A tryptophan, flanked by phenylalanines, marked the hydrophobic heart of the binding site on a winged helix-turn-helix transcriptional regulator from Actinomycetota. Arginines and acidic residues bordered this largely helical surface.

Target sequence: MPDVFSALANPVRRQILAALRDGPRAVNDLASMFELGRPAVSEHLQVLRKAQLVREEPRGQQRFYHLEAVPLAEVDAWLHPFERYWRARMRDLGSVLDDLAADDAPAPTAASARPTTDIGKNTTA

Starting minibinder, 90 residues: DPPLSDEEAEERFEELLNDPEFEAPMYELLEADPRKAVEFFRFMVSMIFEDTKYLEPLDEMFEEFIASGDLSPEAFKEFVREIRDYVRSN

The predicted pose of the binder on its target:
């Protein structure tokens, strides 16, 4: 019942999706990351699961939640023309969407843009 | 970038509502798929007001509007007017 956009209308749920970028996580891990009680995190995950943005994997006594990329491609396509209205707000979700695009052509040179001591930009006007 | 203040979010919202590149496609979508159009608008509004005092009250207003079952263009116009007035009054 919850639409993808309805599920994403909450900032905590967007942050949960960003936390799942690097792999699945259990409810306890997400609860500690967001300073939320376990029931509150489970409620958010239920909304995300009903919207097909995450899937649940039982592992023994725990449940791990995985990011689902397919609904996010639709979100990305819808948001692209309107990026100027929420760019700062999209940082968490934007990272997830950028990772989806990077699956086709990972570019390690972008990751090397971190400033170091030998950049040599001390000239100021 | 830094969170938007209440005032900056209000300004961003007014820019969105007055932008013909938003308005025309929104109403086309509203005719074709009213629920999806309203949910997409809800998502956009939530991002604009994310760090403001308006976030939760506006989300409740969306829930009530959607639950009403009347997502006609006329009802949507009136709803947009209601949330605009709410933000301007508070």
């Amino acid at each position: 019942m919850p639409d993808v956009f309805s599920a994403l209308a909450n900032p905590v749920r967007r942050q949960i999706l960003a936390a799942l970028r690097d792999g699945p996580r259990a409810v306890n891990d997400l609860a500690s990351m967001f300073e939320l009680g376990r029931p509150a995190v489970s409620e958010h995950l239920q909304v995300l699961r009903k919207a097909q943005l995450v899937r649940e994997e039982p592992r023994g006594q725990q449940r791990f939640y995985h990011l689902e990329a397919v609904p996010l491609a639709e979100v990305d396509a819808w948001l692209h023309p309107f990026e100027r209205y929420w760019r700062a707000r999209m940082r968490d979700l934007g990272s997830v969407l950028d990772d989806l695009a990077a699956d086709d052509a990972p570019a390690p040179t972008a990751a090397s843009a971190r400033p170091t001591t030998d950049i040599g930009k001390n000239t100021t006007a | 970038d830094p969170p938007l203040s209440d005032e900056e979010a209000e300004e961003r919202f007014e820019e969105l509502l007055n932008d013909p590149e938003f308005e025309a496609p929104m109403y086309e979508l509203l005719e074709a798929d009213p629920r999806k159009a309203v949910e997409f608008f809800r998502f956009m509004v939530s991002m604009i007001f994310e760090d403001t005092k308006y976030l939760e009250p506006l989300d409740e207003m969306f829930e009530e509007f959607i639950a009403s079952g009347d997502l006609s263009p006329e009802a949507f116009k009136e709803f947009v007017r209601e949330i605009r007035d709410y933000v301007r009054s508070n």

The binder laid helix 3 against that tryptophan, target Trp78, and the patch around it, while helices 1 and 2 reached target Phe82 and Tyr85. Each round made replacements in the parent, the best design up to that point. All structures and outcomes came from computation, and none was measured in an experiment.

## Round 1: L29I and M44Y

L29I altered a helix 2 leucine resting on target Trp78, and M44Y a helix 3 methionine against target Trp86. The variant scored below the parent and was dropped. It could not be placed reliably on the target. A branched isoleucine or a bulky tyrosine may have fitted poorly against these tryptophans.

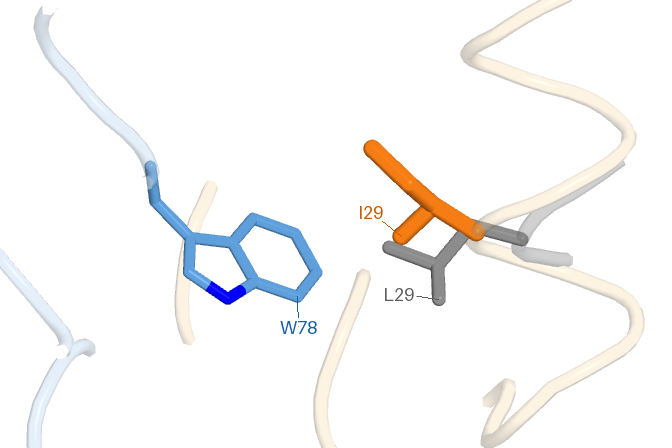
L29I on the parent's pose near target Trp78, with the old side chain gray, the new one orange and target residues blue. Throughout, dashed lines are the polar contacts of just the one model drawn; the discussion ignores those that don't recur across predictions.

## Round 2: F22Y and E50S

F22Y added a hydroxyl to the ring touching target Phe82, while E50S removed a glutamate that lay on target Pro11 and paired with Arg14. Predicted binding was greatly reduced, and the parent stayed. No dependable pose emerged, so the cause remained unresolved.

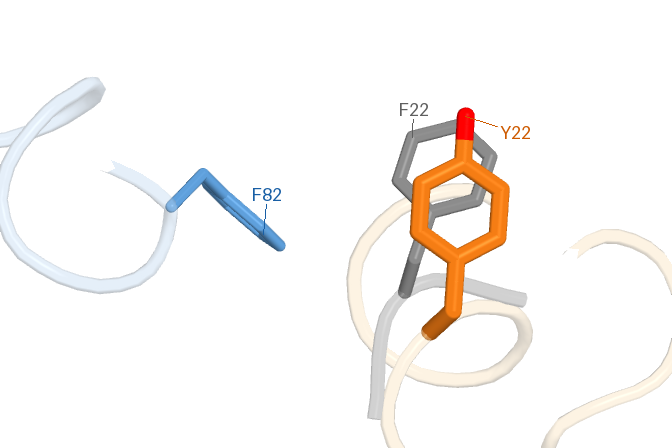
F22Y on the parent's pose, beside target Phe82.

## Round 3: P3Q and L4D

In the binder's N-terminal loop, P3Q replaced a proline with no stable target contact, and L4D a leucine against target Arg89. Predicted binding was essentially unchanged, and neither was kept. Neither new residue engaged the target steadily, and salt bridges to target Arg84 and Glu74 lapsed, suggesting that the lost contacts contributed little.

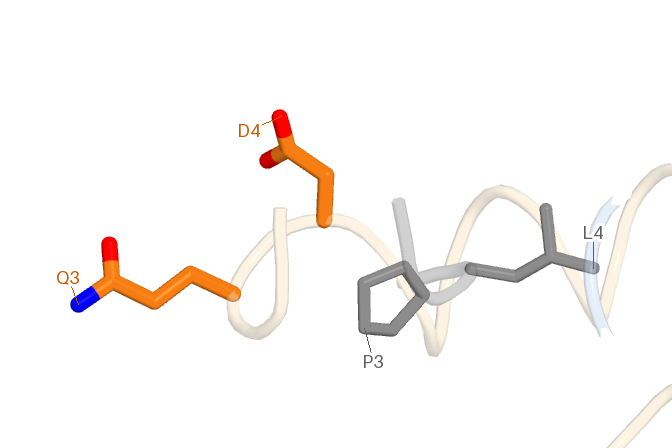
L4D and P3Q, with the parent laid onto the new pose and no target residue near enough to draw.

## Round 4: F22G and E50L

F22G removed the ring facing target Phe82, and E50L replaced the glutamate at target Pro11 and Arg14. The variant scored about level with the parent, which was retained. The binder shifted: Gly22 only grazed Phe82, while Leu50 met target Arg89 through packing and a backbone hydrogen bond. New helix 1 contacts with target Phe82, Arg84 and Tyr85 may have compensated for the losses.

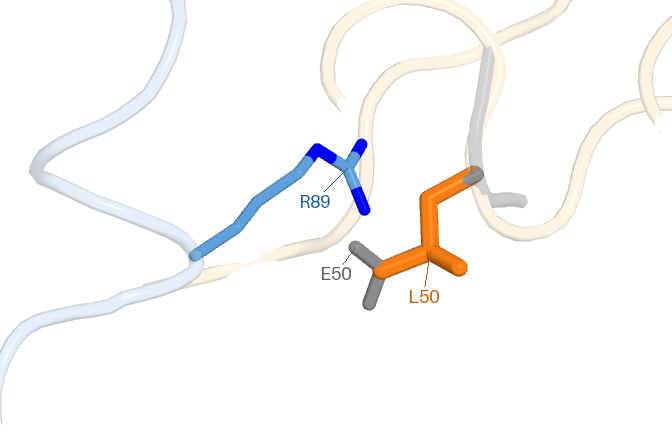
E50L beside target Arg89, with the parent laid onto the new pose.

## Round 5: K36R, E39V and R42K

Along helix 3, K36R replaced a lysine lying on target Phe5 and Trp78 and paired with Glu74. E39V changed a glutamate against target Asp3 and Ser6, and R42K an arginine on target Ala9. The modelled interface deteriorated sharply, and all were discarded. Without a trustworthy pose, the loss could not be traced to any one replacement.

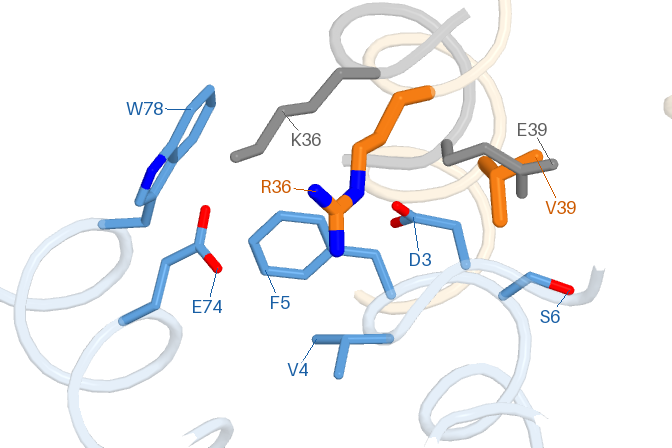
K36R and E39V on the parent's pose, near target Asp3, Phe5, Ser6, Glu74 and Trp78.

## Round 6: K36R and E39N

K36R again replaced the lysine at target Phe5, Trp78 and Glu74, now with E39N at the glutamate beside target Asp3 and Ser6. Predicted binding was greatly improved, and this became the parent. Arg36 preserved the lysine's contacts, while Asn39 hydrogen-bonded to Asp3 and added packing against Phe5. Exchanging an acid for a neutral amide probably relieved repulsion from Asp3, although neither replacement was tested alone.

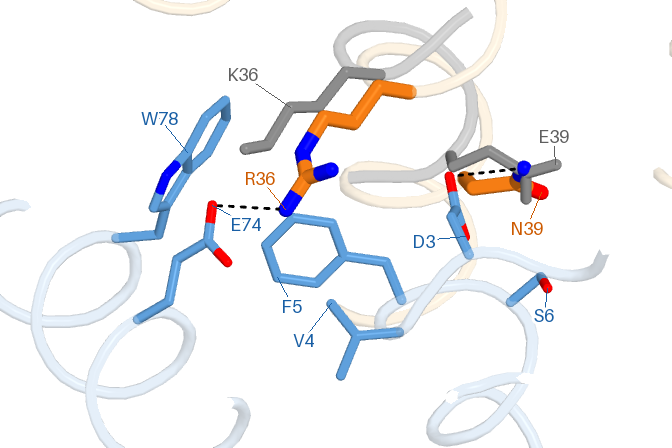
K36R and E39N among target Asp3, Phe5, Ser6, Glu74 and Trp78.

## Round 7: L4K, R12L and D51P

L4K replaced the leucine on target Arg89, R12L a helix 1 arginine that touched target Tyr85 and hydrogen-bonded to its backbone, and D51P a loop aspartate grazing Arg89. Predicted binding remained about the same, so the parent stood. Lys4 had no lasting contact, Pro51 stayed marginal, and Leu12 lay against Tyr85 and Arg89, perhaps offsetting what was lost.

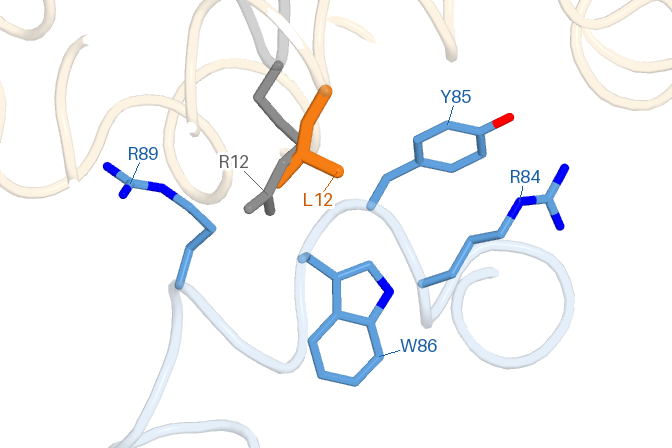
R12L near target Arg84, Tyr85, Trp86 and Arg89.

## Round 8: D19E and F40Q

D19E lengthened a loop aspartate bonded to target Arg84 and Tyr85. F40Q replaced the helix 3 phenylalanine nestled among target Phe5, Trp78, Leu79 and Phe82. The variant scored far below the parent and was rejected. Its position on the target was uncertain. Burying a polar amide in that hydrophobic pocket was plausibly costly, though Glu19 may have contributed.

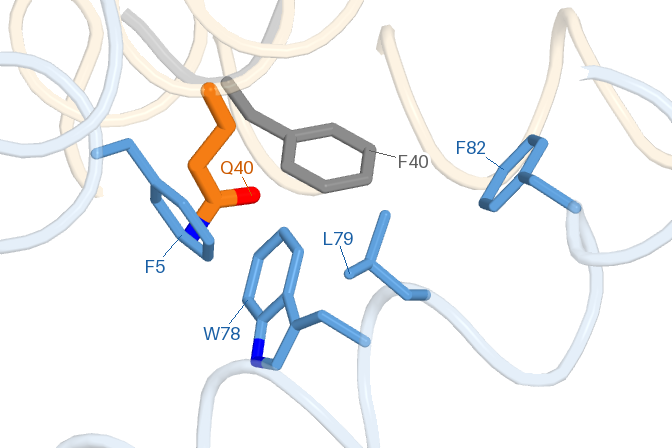
F40Q on the parent's pose, among target Phe5, Trp78, Leu79 and Phe82.

## Round 9: D1S and L55Y

D1S changed the terminal aspartate, which brushed target Ala88 and Arg91, and L55Y a helix 4 leucine on target Pro11. The modelled interface improved, and both were carried forward. Ser1 hydrogen-bonded to the backbone of Ala88, and Tyr55 to that of target Ala9 while still covering Pro11. Either bond could have helped secure an edge of the interface.

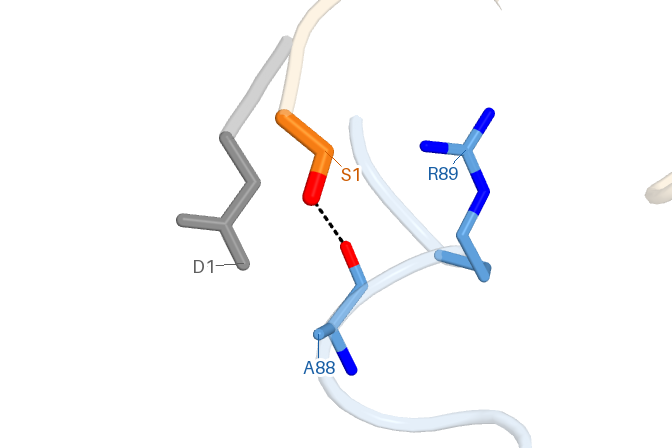
D1S beside target Ala88 and Arg89.

## Round 10: L16M, R36K and E60R

L16M replaced a helix 1 leucine then touching target Trp86. R36K reverted the arginine that lay on target Phe5 and Trp78 and paired with Asp3 and Glu74, and E60R changed a helix 4 glutamate without steady target contact. Scoring above the parent, the variant succeeded it. Met16 and binder Phe22 now met target Tyr85, Lys36 gave up only Asp3, and Arg60 stayed unengaged. Closer packing around Tyr85 was one possible explanation.

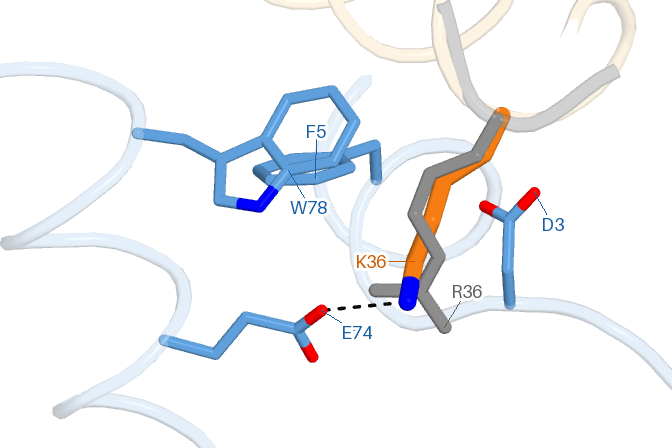
R36K with target Asp3, Phe5, Glu74 and Trp78.

## Round 11: N39Y and S46L

N39Y replaced the asparagine at target Asp3, Phe5 and Ser6, and S46L a helix 3 serine hydrogen-bonded to target Arg14 and the Ala9 backbone. Predicted binding was sharply reduced, and neither was adopted. Tyr39 merely leaned on Asp3, and Leu46 found no stable partner. Both sites probably suited small polar side chains better than bulky ones.

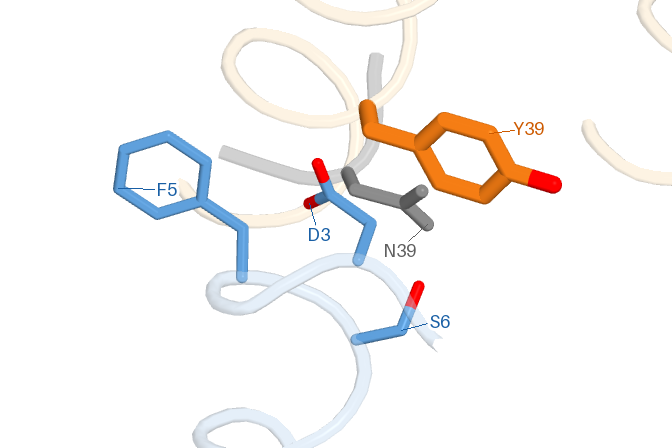
N39Y beside target Asp3, Phe5 and Ser6.

## Round 12: R12E and N39D

R12E reversed the charge of an arginine now skimming target Tyr85 and Arg89, while N39D turned the amide bonded to target Asp3 into an acid. The variant scored far below the parent and was set aside. Glu12 gained a salt bridge with Arg89. Asp39 kept its packing but traded the hydrogen bond for a like charge beside Asp3, which seemed the likelier source of the loss.

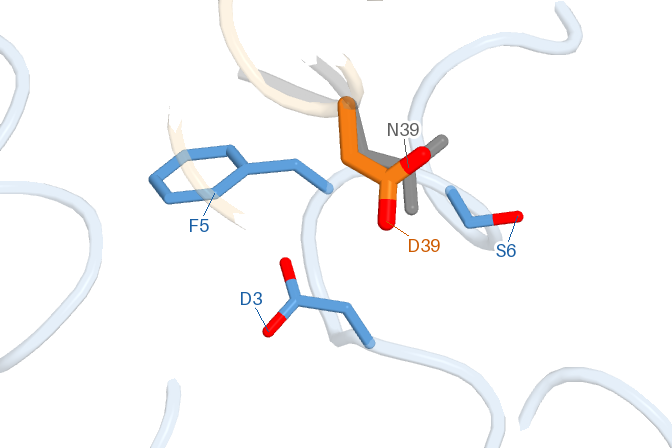
N39D beside target Asp3, Phe5 and Ser6.

## Round 13: R12V, F22M and Y55V

R12V replaced the same peripheral arginine, F22M the ring on target Phe82 and Tyr85, and Y55V the tyrosine at target Ala9 and Pro11. The modelled interface deteriorated, leaving the parent in place. Val12 touched target Arg89 and Met22 kept the ring's partners, but Val55 lost contact, perhaps because it was too short.

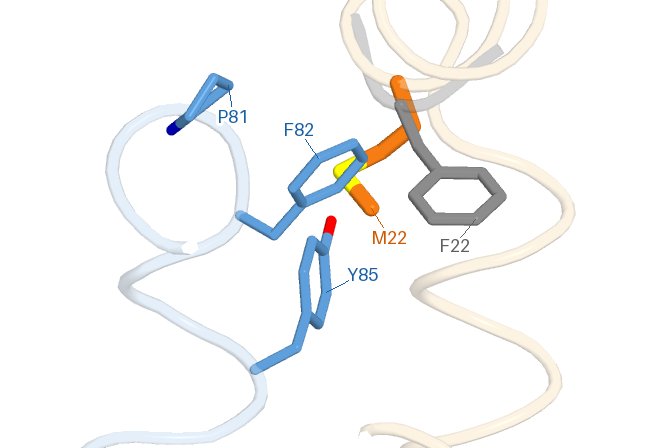
F22M near target Pro81, Phe82 and Tyr85, with the parent laid onto the new pose.

## Round 14: P25V and M26I

In helix 2, P25V replaced a proline against target Phe82, and M26I a methionine that scarcely reached it. Predicted binding was reduced, and the pair was dropped. Val25 touched target Trp78 as well as Phe82, while Ile26 disengaged. Binder Glu21, Phe22 and Leu29 lost their respective contacts with target Arg84, Tyr85 and Phe82, so the β-branched residues may have unsettled the helix.

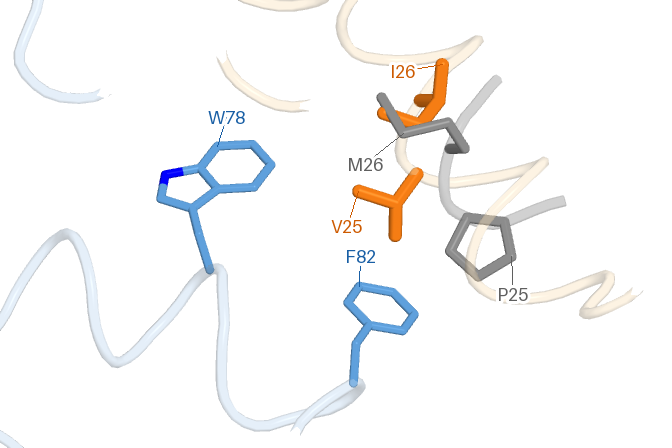
P25V and M26I near target Trp78 and Phe82.

## Round 15: K36R and F40L

K36R revisited the lysine at target Phe5, Trp78 and Glu74, and F40L shrank the phenylalanine in the hydrophobic pocket. This variant scored below the parent and was not kept. Arg36 paired with target Asp3 instead of Glu74, binder Asn39 lost its hydrogen bond, and Leu40 no longer reached Trp78. Either an underfilled pocket or the rearranged polar contacts could have been responsible.

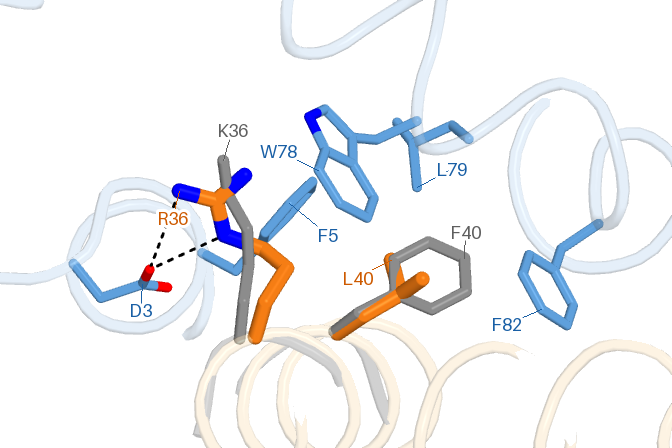
F40L and K36R among target Asp3, Phe5, Trp78, Leu79 and Phe82, with the parent laid onto the new pose.

## Round 16: E15A and E50D

E15A removed a helix 1 glutamate with no regular target partner, and E50D shortened the glutamate that lay on target Pro11 and bridged Arg14 and Arg91. Predicted binding was reduced, and the parent was retained. Ala15 brushed target Tyr85. Asp50 held Pro11 and Arg14, but both it and binder Asp51 lost Arg91, suggesting that reach mattered in this pose.

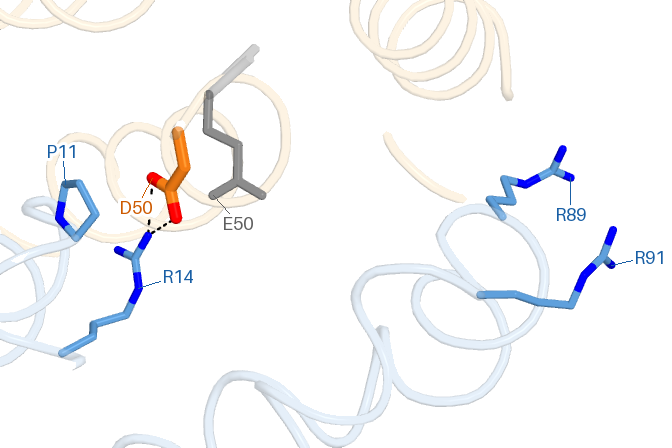
E50D with target Pro11, Arg14, Arg89 and Arg91.

## The resulting design

The best design arose in round 10 and scored far above the start, carrying D1S, L16M, E39N, L55Y and E60R.

Final sequence: SPPLSDEEAEERFEEMLNDPEFEAPMYELLEADPRKAVNFFRFMVSMIFEDTKYYEPLDRMFEEFIASGDLSPEAFKEFVREIRDYVRSN

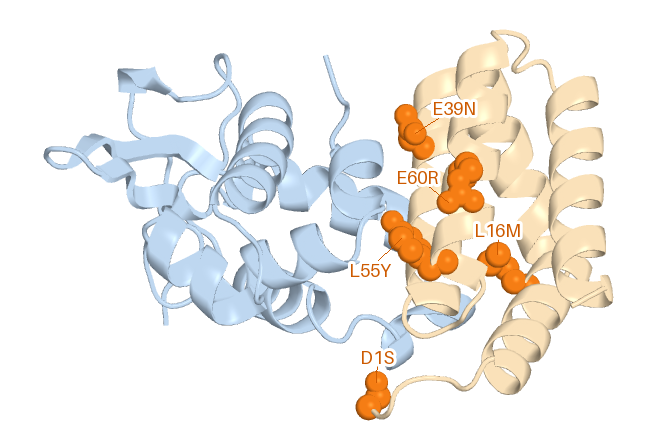
The final complex, with the target pale blue, the binder pale orange and side chains that differ from the start as orange spheres.

The predictions favored a binder whose helix 3 carried the interface with large hydrophobic side chains. Phe40 filled the pocket at target Phe5, Trp78, Leu79 and Phe82, Met44 met target Trp86, and the never-varied Phe43 and Met47 extended this core. Around it, they favored a neutral amide at binder position 39 facing target Asp3, lysine or arginine at 36 near target Glu74, a small hydroxyl at 46, and tyrosine at 55 over target Pro11. Glutamate at 50 suited target Arg14 and Arg91, although a shifted pose tolerated leucine. Serine at 1 and methionine at 16 also accompanied gains.

The predictions disfavored variants with an acid or a bulky residue at 39, a smaller or polar residue at 40, bulk at 44 or 46, shortened side chains at 50 or 55, or β-branching in helix 2. Because replacements always came in combination, each of these preferences remained an inference.